Client: The target is the putative flagellum biosynthesis repressor FlbT from Alphaproteobacteria: MPLKLTLRRNEKILIGNAVLQNGDAKSEFVVLNHVPVLREKDMMTEEQADTVAKKIYYTILNMYVSPEQERSFHNFYFLLLKQMLVMPLGDEGLDLMMETSEHIIAGDHYKALKSCKKLIDYEAEVLSHGE

The starting design is a 94-residue minibinder: NIIRRIVRKFRKKILYLFDELFQSLEDDDDDDDDSEEAFKIALKKLKKMKKAFKKRMKKIKKKVGGADYEESKERGEKFFDFVEKIIKFIRKNR

Predicted complex (target, then binder):
């Protein structure tokens, strides 16, 4: 299914394995084949991944954009999952972890990224209350 | 609260199970026979843990029964099923 993209001036986007930065003007184009596409707001650098949930997100992101290397990232994900299970998670946190993991098992990395964003928000709430 | 103590105890046992499994996999990544044995041991221990959890919850049912008990029992069983899925996925994709 073709994907129509509108980029603001200087907006970054990931398409396939390339990160592009738009020029000084708005651009429109259509991605004609099925490749990973990630808008700037959904990107995360390794330096930005400074919590366990964010490291999980970064790991899933690598699975999504590098499907030929997905297996090398599974071990990192499961070690991070163990670290997350050590945290005093409530029922919501456990449910989000299980949902994220089930999407990874099903090979739906885009859905795994979406549920992991909720896990990042949950983690931030838990940490902000001095737990 | 006795329900929370039971859940925490089994969660800690599952964390230990993961540690044992990953340690066994790290020691001999390319030996399929040793890795397969580690997975069999882990799944067998998990099955025993689930049975022990069900037994422990059954023992306290009359004492602390109600909506919170039934929800906690169901969530605990779901968590064991989830851990089983994870172990089987690692086994399949290593």
């Amino acid at each position: 299914m073709p994907l129509k993209l509108t980029l603001r001036r200087n907006e970054k986007i990931l398409i396939g394995n390339a990160v592009l930065q738009n020029g000084d003007a708005k651009s429109e184009f259509v991605v004609l084949n099925h490749v990973p596409v990630l808008r700037e707001k959904d990107m995360m650098t390794e330096e930005q991944a400074d919590t366990v949930a964010k490291k999980i997100y970064y790991t899933i992101l690598n699975m999504y954009v590098s499907p030929e290397q997905e297996r090398s990232f599974h071990n990192f994900y499961f070690l991070l999952l163990k670290q997350m299970l050590v945290m005093p998670l409530g029922d919501e946190g456990l449910d989000l972890m299980m949902e994220t993991s089930e999407h990874i098992i099903a090979g739906d990395h885009y859905k795994a990224l979406k549920s992991c964003k909720k896990l990042i928000d949950y983690e931030a709430e838990v940490l902000s209350h001095g737990e | 609260n006795i329900i929370r103590r039971i859940v925490r105890k089994f969660r800690k046992k599952i964390l230990y199970l993961f540690d044992e499994l990953f340690q066994s996999l790290e020691d001999d990544d390319d030996d399929d026979d040793d890795s397969e044995e580690a997975f069999k041991i882990a799944l067998k221990k998990l099955k025993k843990m689930k049975k022990a959890f069900k037994k422990r919850m059954k023992k306290i049912k009359k004492k602390v029964g109600g909506a919170d008990y039934e929800e906690s029992k169901e969530r605990g069983e779901k968590f064991f099923d989830f851990v089983e899925k994870i172990i089987k996925f690692i086994r399949k994709n290593r």

Where do they meet?

Consultant: The binder's first and third helices lie against a helical surface of the target. There, hydrophobic Phe78, Leu85, Leu94, Met98 and Ile105 sit among charged Arg71, Lys82, Asp91, Asp95 and Glu102. Every structure, and every gain, loss or tie, is computed rather than measured. Each mutant is compared with the reference, the best binder so far.

Client: Take F79H with F82H, in the binder's third helix. Phe79 touches target Leu85, and Phe82 touches target Met98 and Ser101.

Consultant: Computed binding goes down sharply. The histidines hydrogen-bond to target Asp95 and Glu102, but that probably cannot repay the loss of hydrophobic ring surface.

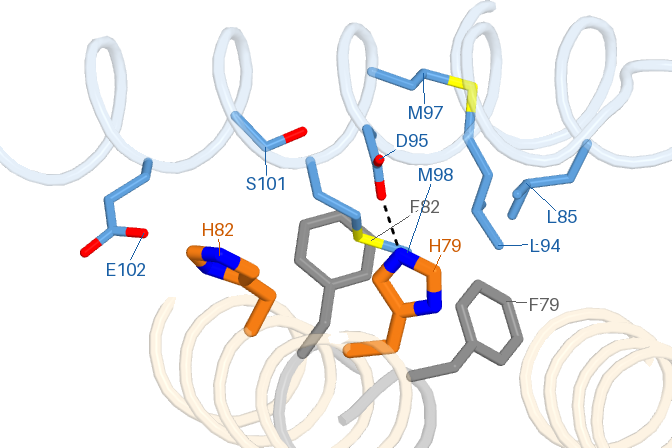
F79H and F82H near target Leu85, Asp95, Met98 and Glu102, with old side chains gray, new ones orange and target residues blue. In every panel, a dashed line is a polar contact in that particular model; some don't hold up in repeat predictions, and the text doesn't count them.

Client: What about R75K with I90M? Arg75 forms salt bridges with target Asp91 and Asp95 and hydrogen-bonds to the Asp91 backbone. Ile90 touches target Phe78.

Consultant: The predicted effect is neutral, so the reference stays. Lysine keeps the Asp91 bridge and methionine still meets Phe78, which apparently suffices.

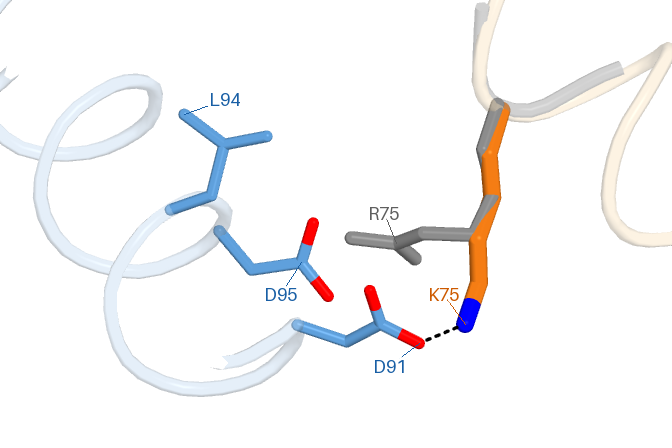
R75K beside target Asp91 and Asp95.

Client: And D19E with I86V? Asp19, in the first helix, pairs with target Lys82, while Ile86 rests on target Phe78.

Consultant: Computed binding hardly moves. Glu19 only grazes Lys82, suggesting that this salt bridge is dispensable, and the smaller valine still reaches Phe78.

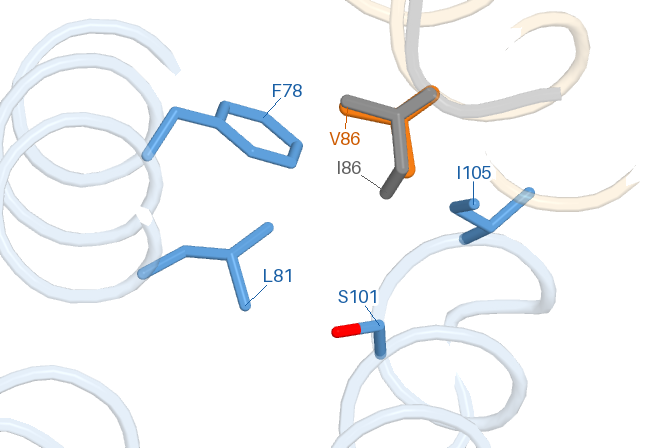
I86V near target Phe78 and Leu81.

Client: Suppose F79Y and I90L replace the residues touching target Leu85 and Phe78, respectively.

Consultant: The prediction is essentially unchanged. Tyr79 lies against target Leu94, and Leu90 against His74 and Phe78. Both plausibly preserve enough hydrophobic surface.

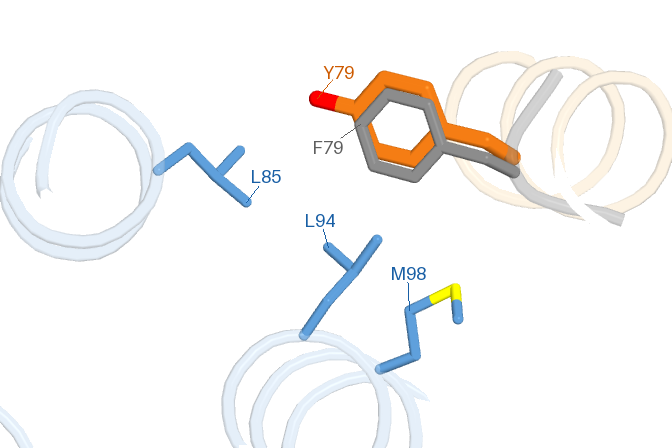
F79Y near target Leu85 and Leu94.

Client: How about R11M with R75H? Arg11 hydrogen-bonds to the target backbone at Leu85 and Met87, and Arg75 holds the target aspartates.

Consultant: The predicted effect is negative. Met11 touches target Leu94, while His75 hydrogen-bonds to Asp95 but makes no salt bridge. Histidine is mostly uncharged, so it may suit this acidic spot poorly.

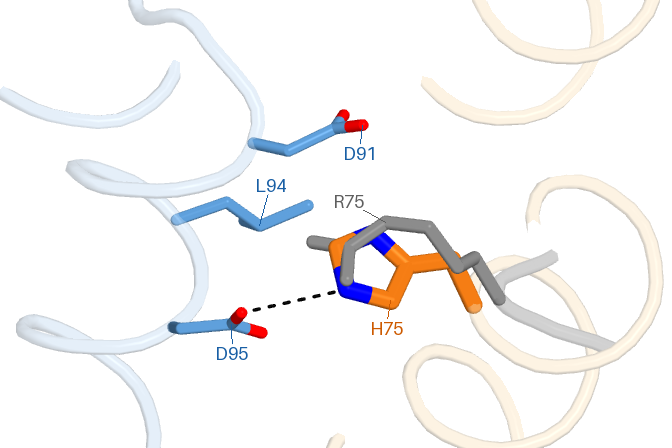
R75H beside target Asp91 and Asp95.

Client: Next is F18Y with I90V. Phe18, in the first helix, touches target Leu85, and Ile90 touches target Phe78.

Consultant: Computed binding goes up, and both mutations enter the reference. Tyr18 lies against target Phe78 and Lys82 and hydrogen-bonds to the Phe78 backbone. Val90 keeps its contact, while binder Arg11 loses its bond to Leu85. The new hydroxyl is a plausible cause, though the pairing prevents proof.

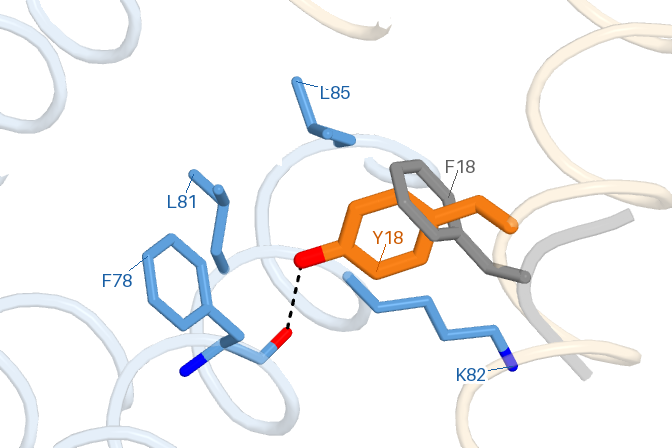
F18Y among target Phe78, Lys82 and Leu85.

Client: What of R75G with R94E? Arg75 bridges to the target aspartates, and Arg94, at the binder's tip, makes a backbone hydrogen bond with target Arg71.

Consultant: Here computed binding goes down. Gly75 has no lasting contact, and Glu94 merely brushes Arg71. Lost charge pairing is a likely reason, and glycine may also loosen the helix.

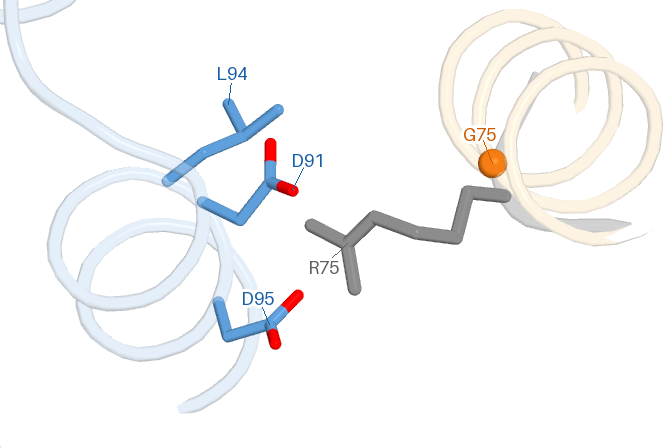
R75G beside target Asp91 and Asp95.

Client: And L15N with R75F? Leu15 sits against target Leu85 and Val86, and Arg75 still has its salt bridges.

Consultant: The predicted effect is strongly negative. Asn15 makes only glancing contact, while Phe75 meets target Asp91, Leu94 and Met98 without pairing any charge. Each seems mismatched, with a polar group facing a greasy patch and a greasy ring facing an acid.

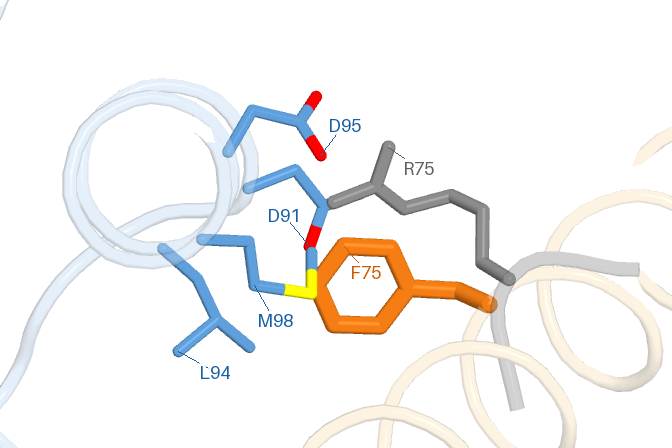
R75F near target Asp91, Leu94 and Met98.

Client: Consider D19S with K85D. Asp19 pairs with target Lys82, and Lys85 with target Glu102.

Consultant: Computed binding holds level. Ser19 still touches Lys82, and Asp85 skims target Ile105. Both salt bridges vanish, so they probably contribute little, perhaps because water competes for the charges.

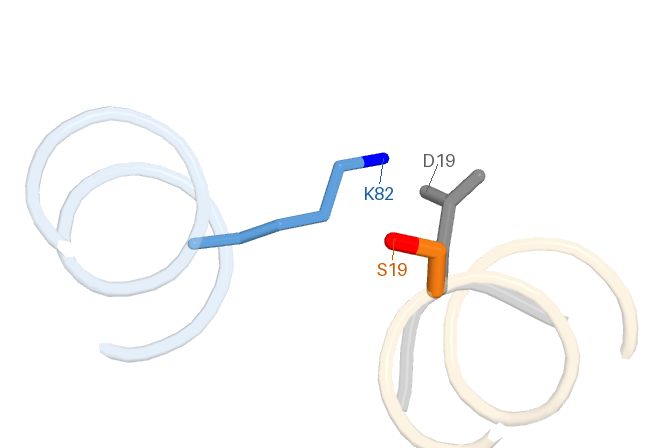
D19S beside target Lys82.

Client: Now E26G with F89L. Glu26 grazes target Leu79, while Phe89 sits against target His74, Phe78 and Ile105.

Consultant: The effect on predicted binding is negative. Leu89 keeps Ile105 but trades the aromatic neighbors for target Ser101 and Glu102. Losing those ring contacts may be the cost, although Gly26, which just brushes target Asn75, could weaken its helix.

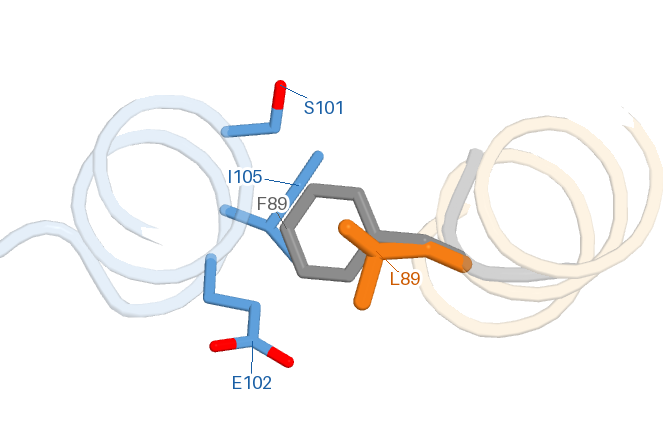
F89L near target Ser101, Glu102 and Ile105, with the old binder overlaid on the new pose.

Client: What happens with R11K and L15I? Arg11 now only skims target Leu94, and Leu15 touches target Leu85 and Val86.

Consultant: No real change is predicted. Lys11 has no lasting contact, but had little to lose. Ile15 keeps both partners, as expected of a similar hydrophobic side chain.

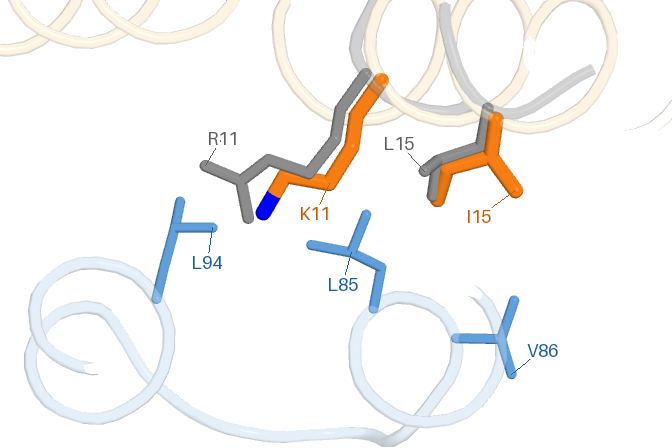
L15I and R11K near target Leu85, Val86 and Leu94.

Client: And R75Q with F89L, replacing the partner of the target aspartates and the ring against target His74, Phe78 and Ile105?

Consultant: Computed binding goes down. The binder shifts, Gln75 makes no salt bridge, and Leu89 again leaves the aromatic pair. Binder Lys78 picks up target Asp91, apparently without making up the difference.

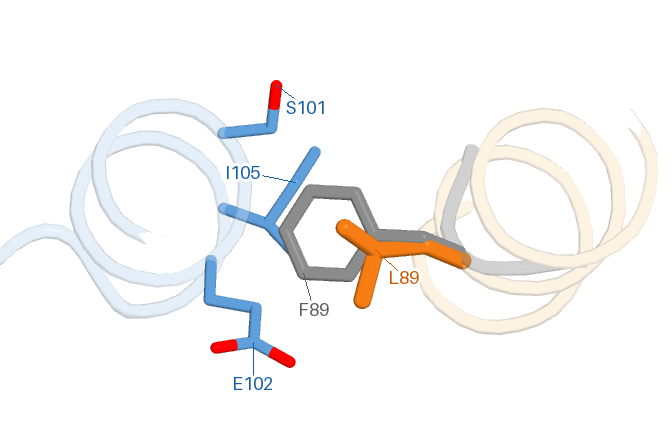
F89L near target Ser101, Glu102 and Ile105, with the earlier binder superimposed on the new pose.

Client: Take F22M with F79K. Phe22 now touches target Phe78, and Phe79 spans target Leu85 and Leu94.

Consultant: A large drop in binding is predicted. Met22 keeps Phe78, but Lys79 retains only Leu85, and binder Arg75 loses its bridge to target Asp95. Placing a charge against the leucines is the likelier culprit.

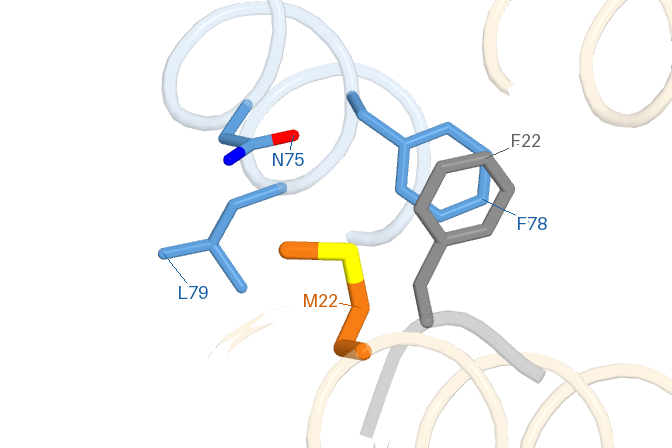
F22M near target Phe78 and Leu79.

Client: How about Y18Q with F82Y? Tyr18 bonds to the target Phe78 backbone and touches Lys82, while Phe82 meets target Met98 and Ser101.

Consultant: Computed binding goes down steeply. Gln18 loses that bond and only grazes target Leu85. Tyr82 keeps its partners and adds a hydrogen bond to Ser101, so the contacts point more toward the missing ring at binder position 18.

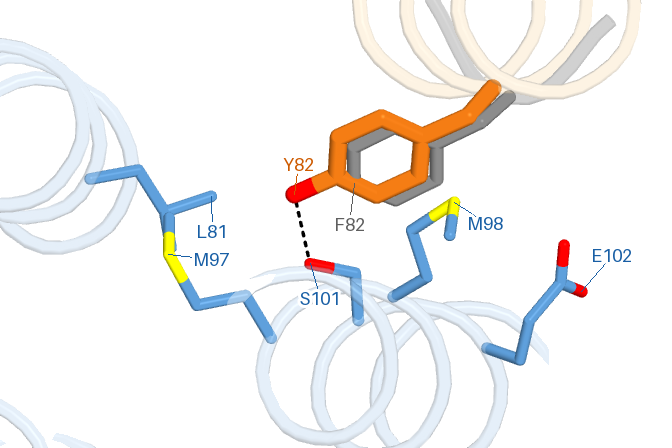
F82Y near target Met98 and Ser101.

Client: And Y18H with V90A, where both old residues touch target Phe78?

Consultant: The predicted effect is negative. His18 makes only faint contact and loses the backbone bond, perhaps because it lacks tyrosine's reach. Ala90 still touches Phe78, though with less surface to offer.

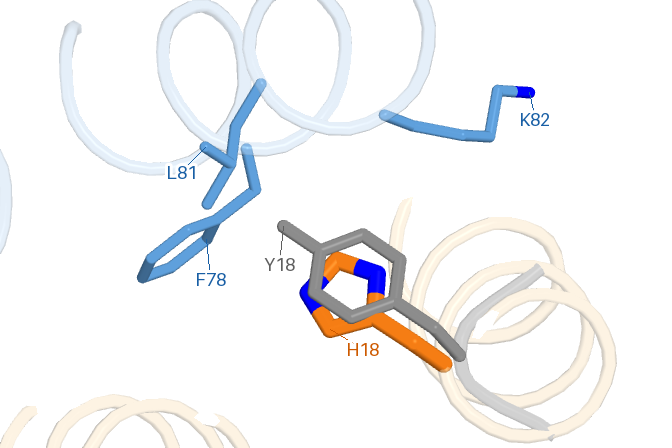
Y18H near target Phe78, Leu81 and Lys82.

Client: What about R75K with V83I? Arg75 holds target Asp91 and Asp95, and Val83 has no lasting target contact.

Consultant: Computed binding stays about the same. Ile83 also makes no lasting contact, and lysine again keeps the Asp91 bridge, supporting the idea that positive charge is what counts there.

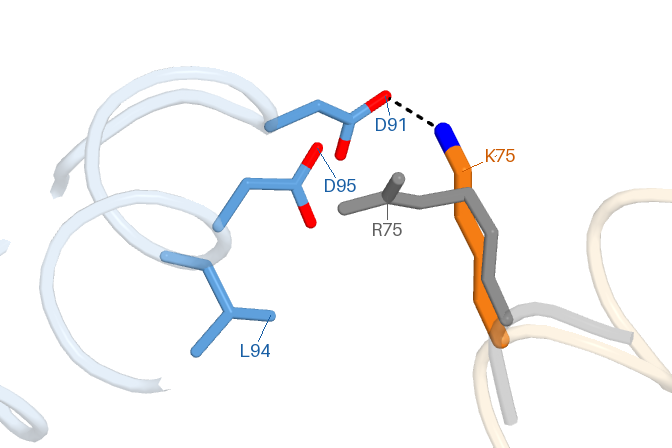
R75K near target Asp91, Leu94 and Asp95.

Client: Consider F22P with R94Y. Phe22 touches target Phe78, and Arg94 bonds through its backbone to target Arg71.

Consultant: Down goes computed binding. Tyr94 keeps the backbone bond, but Pro22 loses hold of the target. Proline probably also distorts the first helix.

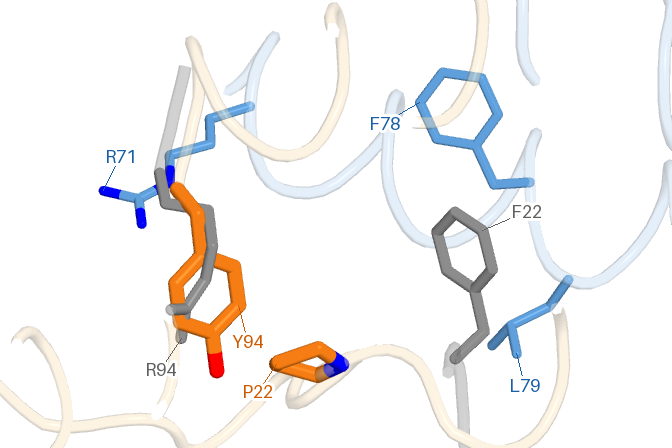
R94Y and F22P near target Arg71, Phe78 and Leu79.

Client: And F82M with F89Y? Phe82 meets target Met98 and Ser101, and Phe89 meets target His74, Phe78 and Ile105.

Consultant: This mutant has a negative predicted effect. Both positions keep their partners, and Tyr89 adds a hydrogen bond to His74. Binder Arg75 loses its bond to the target Asp91 backbone, but the contacts give no clear explanation.

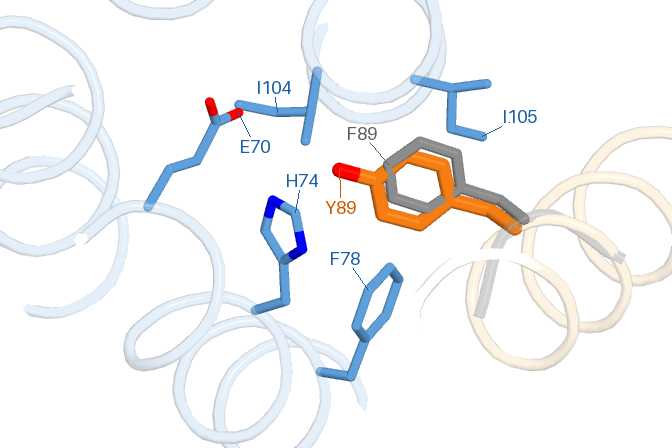
F89Y among target His74, Phe78 and Ile105.

Client: What about F22L with V90M? Both old side chains rest on target Phe78.

Consultant: The predicted effect is positive, and both mutations join the reference. Leu22 touches target Phe78, Leu79 and Lys82, while Met90 stays on Phe78. Binder Ile86 gains target Leu81, and Tyr18 keeps its hydrogen bond but no longer leans on Phe78. Leucine may fit this patch better, though neither mutation is seen alone.

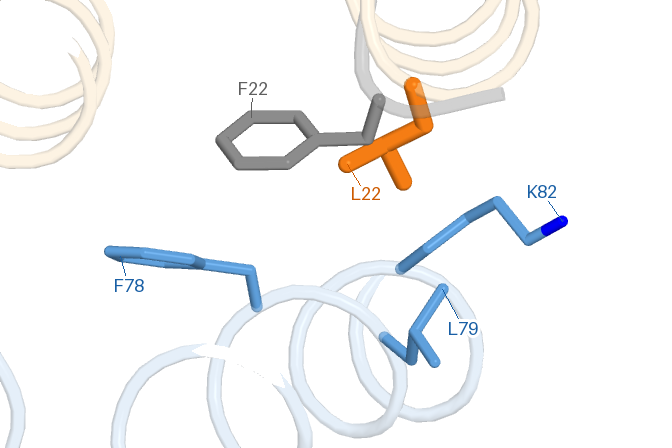
F22L beside target Phe78, Leu79 and Lys82.

Client: Which design is best overall?

Consultant: That mutant, which differs from the start by F18Y, F22L and I90M and is predicted to bind better: NIIRRIVRKFRKKILYLYDELLQSLEDDDDDDDDSEEAFKIALKKLKKMKKAFKKRMKKIKKKVGGADYEESKERGEKFFDFVEKIIKFMRKNR

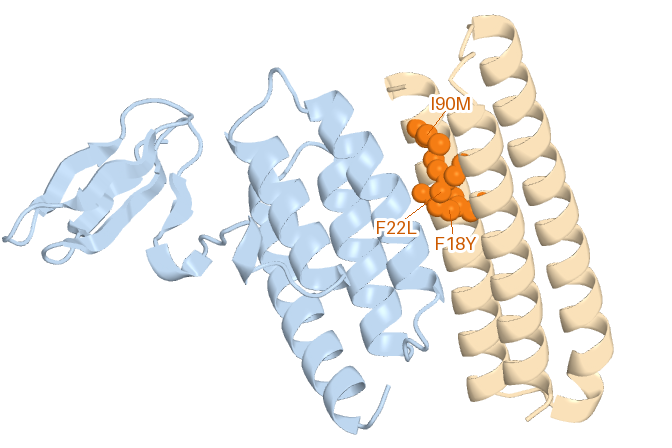
The final complex, with the target pale blue, the binder pale orange and side chains that differ from the start as orange spheres.

Client: So what does this target want from a binder?

Consultant: The predictions favor hydrophobic cover around target Phe78, supplied by binder Leu22, Ile86, Phe89 and Met90, with Tyr18 bonding to the Phe78 backbone. Binder positions 86 and 90 tolerate other aliphatic side chains. Leucine or isoleucine at binder position 15 suits target Leu85 and Val86, and phenylalanine or tyrosine at 79 suits the nearby leucine patch. Phenylalanine is the safest choice at binder positions 82 and 89, although every replacement there comes with another mutation.

They also favor arginine or lysine at binder position 75, facing target Asp91, whereas the salt bridges from binder positions 19 and 85 look optional. They argue against histidine or lysine at 79, small polar residues at 15 and 18, and glycine or proline within the contacting helices. An added hydrogen bond alone is no assurance of better predicted binding.